# Designing an antibody Fv against holo-[acyl-carrier-protein] synthase

The target is holo-[acyl-carrier-protein] synthase from Betaproteobacteria incertae sedis, an enzyme that attaches phosphopantetheine to acyl carrier protein.

Target sequence: MIYGIGTDIVTISRIDKPLQRFGERFTARFLSAVERQSPPAQALQAAWVAKRFAAKEAFLKALGMGLAGPVRLVDLTICHDTAGRPYFEYTPSVAALLAERSIKTIHLSISDEQTLACAFVVMEC

The site combines an exposed loop, Gly64 to Arg72, with a largely helical patch that includes Ile15, Phe22, Phe26, Arg29 and Phe53. The binder is an antibody Fv.

Starting design: VH: QVQLVQSGAEVKKPGSSVKVSCKASGYTSKNYFIHWVRQAPGQGLEWIGYINTRDGSAEYNQKFKDKATITADESTNTAYMELSSLRSEDTAVYYCARIEGYNVYWGQGTLVTVSS VL: DIQMTQSPSTLSASVGDRVTITCSASSSDDKMHWYQQKPGKAPKLLIYTFFFLASGVPARFSGSGSGTEFTLTISSLQPDDFATYYCHQAYMGANTFGQGTKVEVK

Structure prediction before any mutation:
């Protein structure tokens, strides 16, 4: 059974400008500690960051939550399996919240083009 | 587009109660939260609480835990907030808001006036 | 329990001025937002998550933050920008607004 779905589209230039101006002060607001330790080369950072922001916003939308809910963006980590497929890891507090809602499986798909990043999340209960 | 339409203004005596409605129309998903916020005349915004409209679970600002009761009827896409034991300091405009990702949809506000 | 302190309470400015409003929180959080409100109207989201403009918000608005302090800046004030501004923090199910900053004509 599907608990919820969420999609988000991010214009990469919306990430690039504050990334250039604020650097780590910007990314620390929504990237997990794990994500911040191994960033890609500077020329690739805007798209890499945009994909993670889109994925996290799609996650919140799938939960029916938003900017006023209890889930922090830094509580979420975008990981990749051996086939390169993206998936979420998250803090114990988020895991407990998902369990309360009987959410068992979370799917993530990420795509990007030169100017856009897109993420799609499906939560099964 | 999602629209939130609230019930009309109310004039109440101290000690009575009031129930404000907030009806969502347009495209709505089942998994959303309705927040309630009040604003006394000339004052700032004050968060009261929210409800998950799917399961009816609600969370409250501690200040309002014994004052407000938030409920929802999923079949009509309507959330309700009941205020009990009204006092003059409860005179305010009461807003409902639906928050969906980074989009915020506000109701038009409901003026509740409590006068002796 | 999060405490939010917003400054200044009132700000007198002229069209074309650069306006900066500051909000301080008792703890750091990634859910820091700004709203605009005009008399008789519901609040309008301007900035979410410190930095991002909401849909339809003019580019003269910008947000930033460092530690427990975050700011809203209007680079060149327009007649439509005379309003009251609120910061908002949400964390662990709690939601707190600053007390507001009224930006009024000089």
């Amino acid at each position: 059974m599907i608990y919820g779905i969420g999609t988000d589209i991010v214009t990469i230039s919306r990430i690039d400008k504050p990334l250039q101006r604020f650097g780590e002060r910007f990314t620390a607001r929504f990237l997990s500690a794990v994500e911040r330790q191994s960033p890609p080369a500077q020329a690739l950072q805007a798209a890499w960051v945009a994909k993670r922001f889109a994925a996290k916003e799609a996650f919140l939308k799938a939960l029916g939550m938003g900017l006023a809910g209890p889930v922090r963006l830094v509580d979420l980590t975008i990981c990749h399996d051996t086939a390169g497929r993206p998936y979420f890891e998250y803090t114990p507090s988020v895991a407990a919240l998902l369990a309360e809602r009987s959410i068992k499986t979370i799917h993530l798909s990420i795509s990007d083009e030169q100017t856009l990043a897109c993420a799609f999340v499906v939560m099964e209960c | 587009q999602v629209q939130l339409v609230q019930s009309g203004a109310e004039v109440k005596k101290p000690g009575s109660s009031v129930k404000v409605s907030c009806k969502a129309s347009g495209y709505t998903s089942k998994n959303y939260f309705i927040h309630w916020v009040r604003q006394a005349p000339g004052q700032g915004l004050e968060w009261i609480g929210y409800i998950n409209t799917r399961d009816g679970s609600a969370e409250y600002n501690q200040k309002f835990k014994d004052k407000a009761t938030i409920t929802a009827d999923e079949s009509t896409n309507t959330a309700y907030m009941e205020l009990s034991s009204l006092r003059s300091e409860d005179t305010a405009v009461y807003y409902c808001a639906r928050i969906e990702g980074y989009n915020v949809y506000w109701g038009q506000g409901t003026l509740v006036t409590v006068s002796s | 329990d999060i405490q939010m302190t917003q400054s200044p309470s009132t700000l007198s400015a002229s069209v074309g001025d650069r306006v900066t409003i500051t909000c301080s929180a008792s703890s750091s959080d990634d859910k820091m937002h700004w709203y605009q409100q005009k008399p008789g109207k519901a609040p309008k989201l301007l900035i979410y998550t410190f930095f991002f403009l909401a849909s339809g918000v003019p580019a003269r608005f910008s947000g930033s933050g460092s530690g427990t302090e975050f700011t809203l800046t209007i680079s060149s004030l327009q007649p439509d920008d005379f309003a009251t501004y609120y910061c908002h923090q949400a964390y662990m199910g709690a939601n707190t607004f600053g007390q507001g900053t009224k930006v009024e004509v000089k």

H: and L: mark heavy- and light-chain residues, and unprefixed residues belong to the target. Numbering runs sequentially along each chain and follows no antibody scheme. All structures and binding outcomes here are computer predictions, not measurements. Each round mutates the baseline, the best design so far.

## Round 1: H:Glu100Leu

H:Glu100, in CDR-H3, only grazes Met65. In the leucine variant, the predicted interaction with the target is strengthened, and this becomes the baseline.

The leucine packs against Lys61 and Gly64, while H:Ile99 gains contact with Ala68 and H:Tyr102 with Asp8. A nonpolar side chain probably suits the hydrocarbon stem of Lys61 better than a carboxylate does.

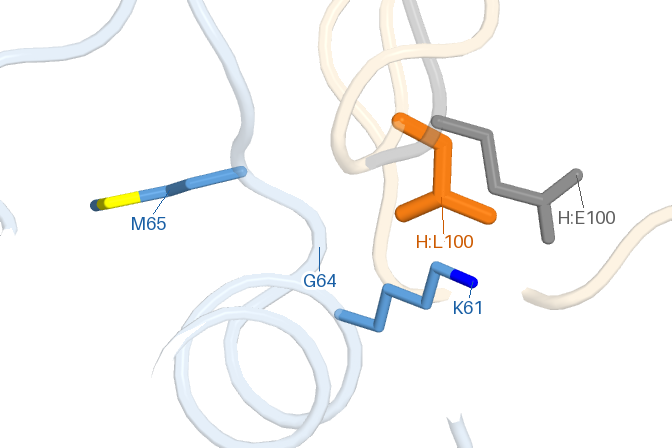
H:Glu100Leu beside Lys61, Gly64 and Met65, with the old side chain gray, the new one orange and target residues blue. These views use one predicted model apiece and draw its polar contacts as dashes; the discussion ignores those that don't recur across predictions.

## Round 2: H:Tyr50Ile and L:Asp29Asn

H:Tyr50 in CDR-H2 brushes Pro70, and L:Asp29 in CDR-L1 brushes Arg29. With both mutations, predicted recognition is far poorer, so the baseline stays.

No reliable binding arrangement emerges. The faint original contacts do not explain this, and neither mutation can be singled out.

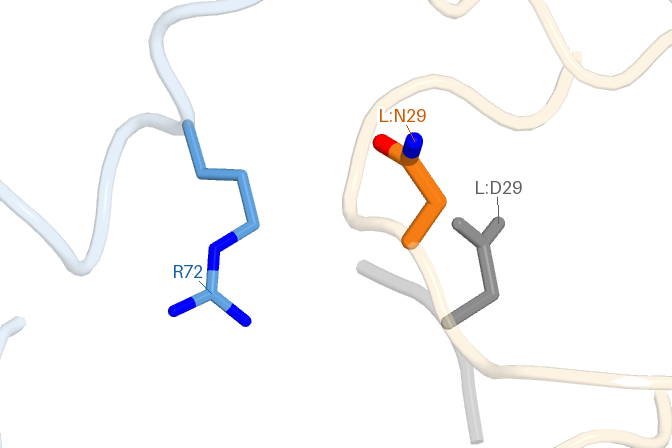
L:Asp29Asn near Arg72.

## Round 3: H:Arg54Leu and H:Ile99Phe

H:Arg54 in CDR-H2 rests against Tyr3 and hydrogen-bonds to its backbone. H:Ile99 in CDR-H3 lies along Gly66, Leu67 and Ala68. Relative to the baseline, the pair seems to leave predicted complex formation essentially unaffected, and it is not kept.

H:Leu54 retains the Tyr3 packing without the hydrogen bond, and H:Phe99 reaches only Ala68. New contacts may compensate: a backbone hydrogen bond from H:Tyr102 to Glu57, and L:Tyr48 against Leu67.

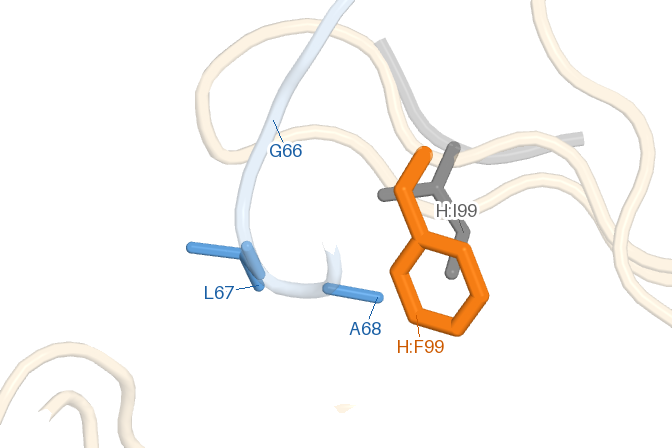
H:Ile99Phe beside Gly66, Leu67 and Ala68.

## Round 4: L:Phe50Trp and L:Ala90Pro

L:Phe50 in CDR-L2 leans on Arg29, and L:Ala90 in CDR-L3 on Ala68. This form is predicted to grip the target much less tightly and is discarded.

The complex cannot be modelled with confidence. Tryptophan adds bulk and proline restricts the backbone, so either could disturb a close fit.

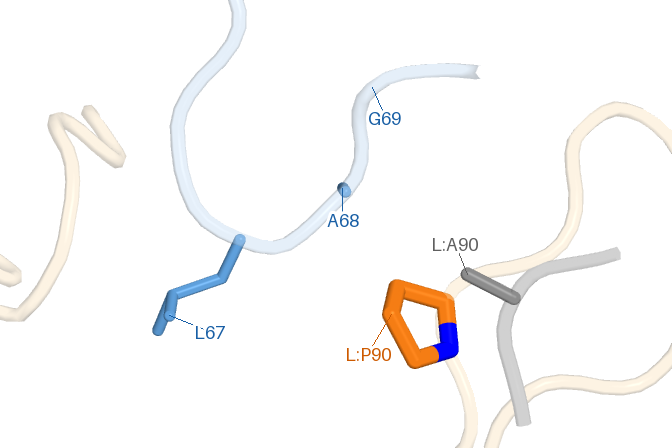
L:Ala90Pro beside Leu67, Ala68 and Gly69.

## Round 5: H:Asn31Asp and L:Asp29Glu

H:Asn31 in CDR-H1 contacts Tyr3 and hydrogen-bonds to its backbone, while L:Asp29 skims Arg29. In this variant, the computed interaction is weakened, and the baseline stands.

H:Asp31 merely brushes Tyr3 and Gly64, and L:Glu29 comes no closer to engaging Arg29. Losing the asparagine's hydrogen-bond donor is a plausible cause, though it is not tested alone.

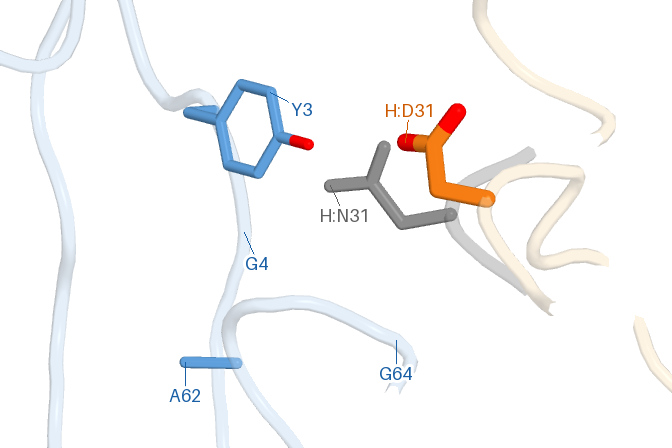
H:Asn31Asp near Tyr3, Gly4, Ala62 and Gly64.

## Round 6: L:Phe51Leu and L:Phe52Tyr

In CDR-L2, L:Phe51 packs against Phe22, Arg25, Phe26 and Arg29, and L:Phe52 nestles among Ile15, Phe26, Phe30 and Phe53. Predicted recognition by the variant is much poorer, and both phenylalanines stay.

L:Leu51 now meets Arg14 and Phe26, and L:Tyr52 meets Val10 and Phe53. The light chain finds new contacts with Arg29 and Leu73, but the heavy chain loses contacts with Tyr3, Lys61 and Ala68. Removing a ring and bringing a hydroxyl to a greasy pocket may together shift the binder.

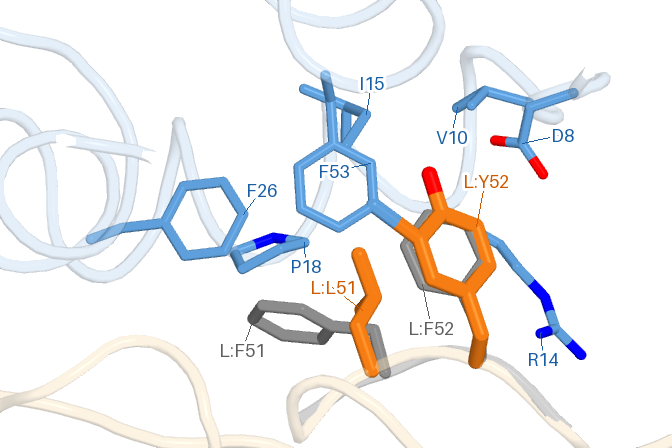
L:Phe51Leu and L:Phe52Tyr near Val10, Arg14, Ile15, Phe26 and Phe53, with the old binder superimposed on the variant.

## Round 7: H:Phe33Tyr and L:Met92Arg

H:Phe33 in CDR-H1 covers Gly64 and Met65, while L:Met92 in CDR-L3 hardly reaches Pro70. The pair seems to favor predicted complex formation, and both mutations join the baseline.

H:Tyr33 preserves the ring's packing and adds a hydrogen bond to Arg101. L:Arg92 sits near the similarly charged Arg72, which would normally be unfavorable. The tyrosine is thus the likelier contributor, although the effects are not separated.

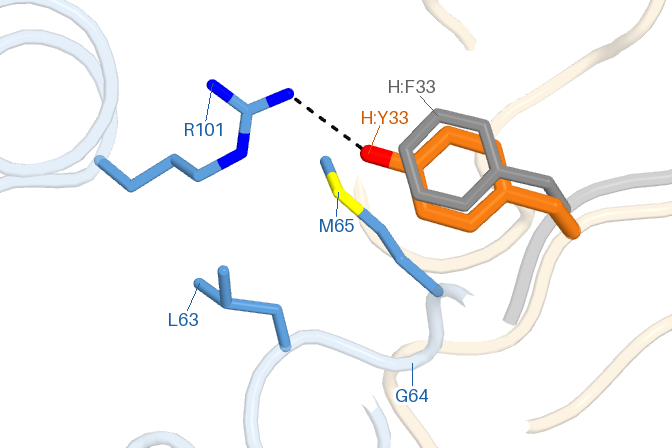
H:Phe33Tyr beside Leu63, Gly64, Met65 and Arg101.

## Round 8: H:His35Glu and L:His33Phe

H:His35 in CDR-H1 touches Ala68. L:His33 in CDR-L1 packs against Leu67 and hydrogen-bonds to its backbone. The modelled grip of this form is far looser, so it is dropped.

H:Glu35 scarcely meets Ala68, and L:Phe33 keeps the packing but cannot form the bond. New backbone bonds appear along the target loop, yet H:Gly101 loses its bond to Leu67 and H:Ile99 leaves Ala68. A carboxylate in these nonpolar surroundings may be costly, as may the changed ring.

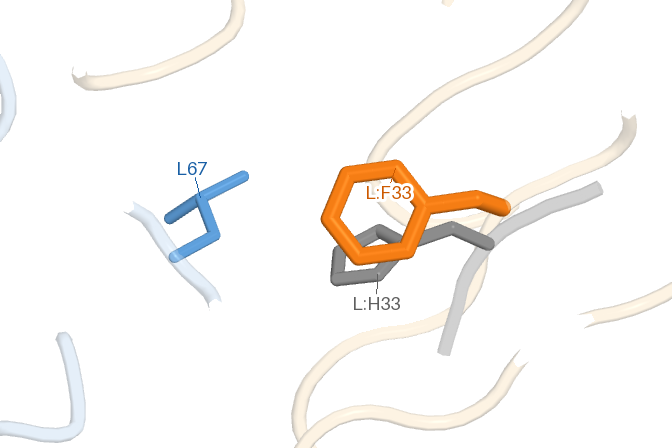
L:His33Phe beside Leu67.

## Round 9: H:Tyr32His and L:Lys31Asn

H:Tyr32 in CDR-H1 grazes Gly64. L:Lys31 in CDR-L1 lies against Leu67 and hydrogen-bonds to the backbone of Gly66, Gly69 and Val71. The predicted interaction is strengthened, and both mutations are carried forward.

H:His32 makes no lasting target contact, while L:Asn31 bonds to both the side chain and backbone of Arg29. The backbones of L:Asp29 and L:Asp30 now bond to Arg72 and Arg29 respectively, and H:Tyr102 reaches Phe53. These gains apparently outweigh the loss of the lysine's bonds and of Leu67's bond with L:His33 and packing with H:Val104. A neutral amide may suit this arginine-rich edge, though neither mutation is isolated.

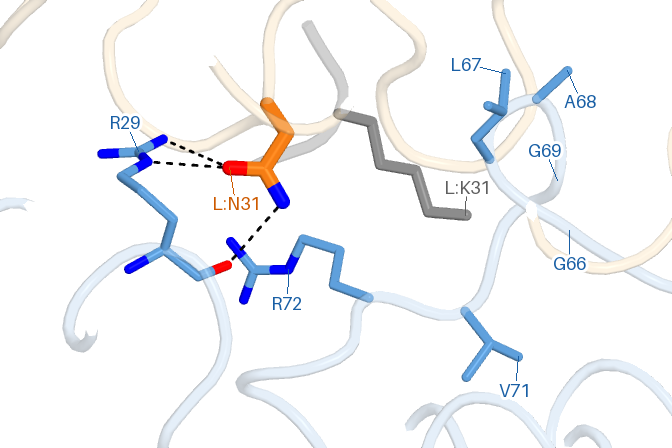
L:Lys31Asn with Arg29 and the loop residues Gly66 to Gly69, Val71 and Arg72.

## Round 10: H:Ile99Leu and L:Ser28Asp

H:Ile99 lines Gly66 to Ala68, and L:Ser28 in CDR-L1 brushes Arg29. Computed recognition is far poorer with this pair, and the baseline holds.

L:Asp28 gains a salt bridge and a backbone bond to Arg29. H:Leu99 keeps only Ala68, but so did phenylalanine in round 3, with no net penalty. Wider rearrangement may matter more: H:Leu100 moves from Lys61 toward Gly66 and Leu67, H:Tyr33 leaves Gly64, and H:Arg54 loses its Tyr3 bond.

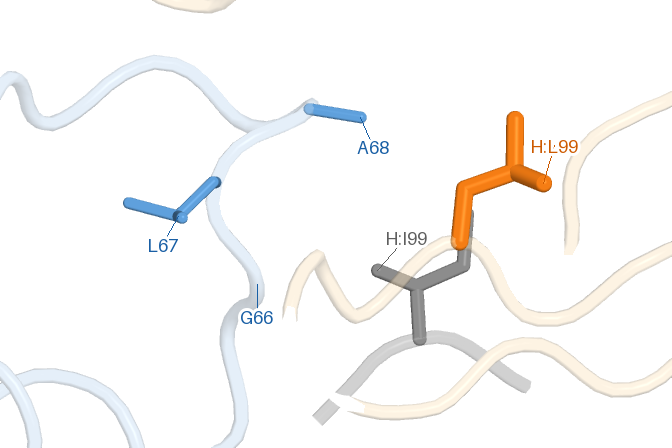
H:Ile99Leu beside Gly66, Leu67 and Ala68.

## Round 11: H:Tyr102Met and L:Asp30Ser

H:Tyr102 in CDR-H3 hydrogen-bonds to Asp8 and packs against Asp8, Phe53 and Glu57. L:Asp30 in CDR-L1 lies against Arg72, its backbone bonded to Arg29. Relative to the baseline, the mutations seem to disfavor predicted complex formation, and neither is kept.

H:Met102 only skims Glu57 and Leu67, L:Ser30 grazes Arg29, and L:Phe51 loses Arg25. Methionine lacks tyrosine's ring and hydroxyl, and serine gives up a negative charge near arginines, so both may contribute.

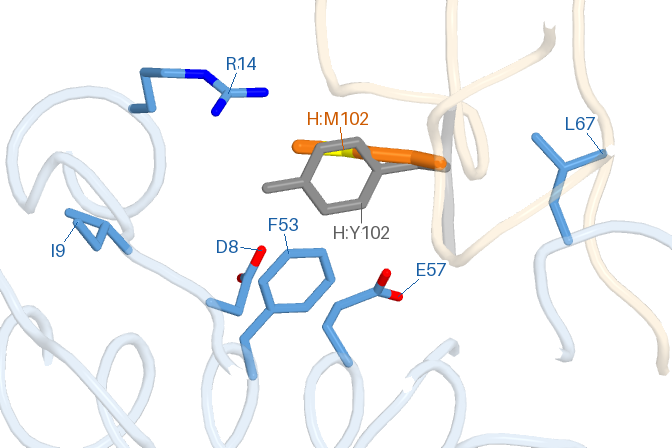
H:Tyr102Met near Asp8, Phe53, Glu57 and Leu67.

## Round 12: L:Phe52Pro and L:Gly93Thr

L:Phe52 occupies the hydrophobic pocket, while L:Gly93 in CDR-L3 lightly touches Ala68, Gly69 and Pro70. This form is expected to hold the target much less tightly and is set aside.

L:Pro52 makes only a backbone hydrogen bond to Arg14, and L:Thr93 has no stable contact. L:Tyr48 gains Phe53, Glu57 and Leu67, but CDR-L1 loses bonds to Arg29 and Arg72. Emptying the pocket is the likeliest cause, although threonine could also strain CDR-L3.

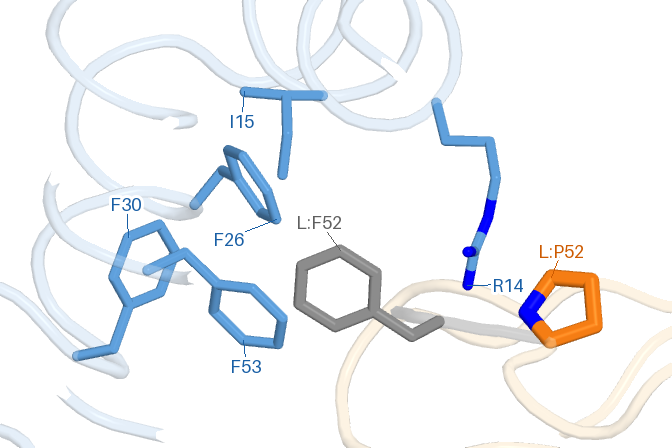
L:Phe52Pro near Arg14, Ile15, Phe26, Phe30 and Phe53.

## Round 13: L:Asp29Gly

L:Asp29 bonds to Arg72 through its backbone. In the glycine variant, the predicted interaction is roughly preserved, and the baseline is unchanged.

L:Gly29 only brushes Arg72, and L:Asp30 loses its bond to Arg29. L:Arg92 is also no longer close to Arg72, so relieved repulsion may offset these losses. The aspartate side chain appears dispensable in this setting.

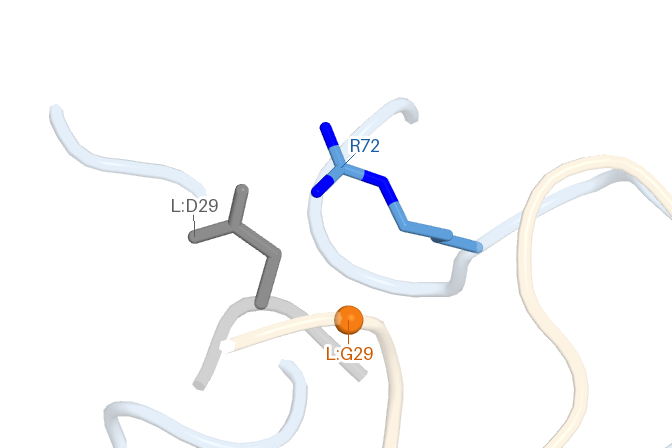
L:Asp29Gly near Arg72.

## Round 14: H:Tyr102Lys and L:His33Val

H:Tyr102 spans Asp8, Phe53 and Glu57, and L:His33 rests on Leu67. Predicted recognition by this variant is much poorer, so both original residues remain.

No dependable complex is obtained. Lysine might seem suited to Asp8 and Glu57, but Arg14 and Lys61 are also nearby, and it offers no ring for packing. The smaller valine could equally undermine the fit around Leu67.

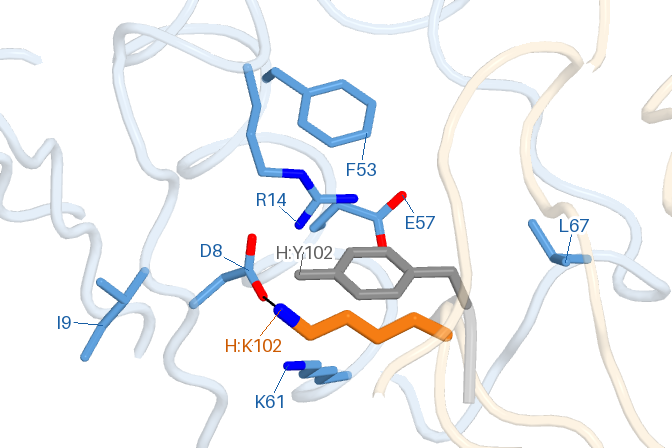
H:Tyr102Lys near Asp8, Arg14, Phe53, Glu57 and Lys61.

## Round 15: L:His88Tyr

L:His88 in CDR-L3 sits against Ala68. Relative to the baseline, tyrosine seems to strongly disfavor predicted complex formation, and it is not adopted.

L:Tyr88 still touches Ala68, and L:Tyr48 gains Leu67. However, H:Ile99 loses Ala68, H:Tyr102 loses Phe53 and L:Phe51 loses Arg25. The larger ring probably crowds the space around Ala68 and displaces both chains.

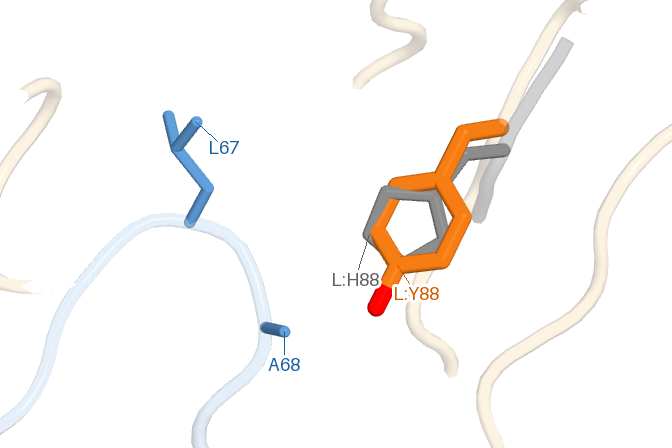
L:His88Tyr beside Leu67 and Ala68.

## The resulting design

The best design is the round 9 baseline, carrying H:Tyr32His, H:Phe33Tyr, H:Glu100Leu, L:Lys31Asn and L:Met92Arg. It is predicted to bind far better than the starting design, with a confidently modelled interface.

Final design: VH: QVQLVQSGAEVKKPGSSVKVSCKASGYTSKNHYIHWVRQAPGQGLEWIGYINTRDGSAEYNQKFKDKATITADESTNTAYMELSSLRSEDTAVYYCARILGYNVYWGQGTLVTVSS VL: DIQMTQSPSTLSASVGDRVTITCSASSSDDNMHWYQQKPGKAPKLLIYTFFFLASGVPARFSGSGSGTEFTLTISSLQPDDFATYYCHQAYRGANTFGQGTKVEVK

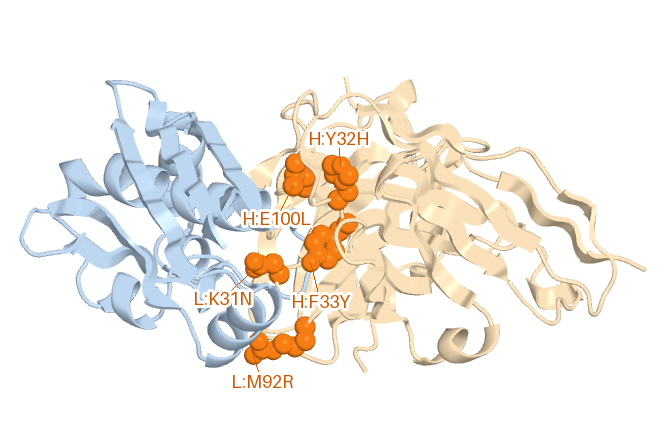
The whole final complex, with the target pale blue, the binder pale orange and side chains that differ from the start as orange spheres.

## What this target wants from a binder

The predictions favor a snug cradle for the Gly64 to Ala68 stretch. H:Gly101 pairs with its backbone, histidines at H:35, L:33 and L:88 and the small L:Ala90 flank Leu67 and Ala68, and leucine at H:100 covers Lys61 and Gly64. On the hydrophobic patch, they favor phenylalanines at L:51 and L:52.

Polar groups appear most useful where they have a definite partner: tyrosine at H:102 for Asp8, tyrosine at H:33 for Arg101, and asparagines at L:31 for Arg29 and H:31 for Tyr3. These preferences come from paired mutations, so they are less certain than those at H:100 and L:88, where single changes are tested. L:29 tolerates glycine, and H:54 and H:99 tolerate one joint change.

The predictions argue against extra bulk or charge around Ala68, against giving up the CDR-L2 phenylalanines or H:Tyr102, and against gaining a salt bridge while the central packing shifts.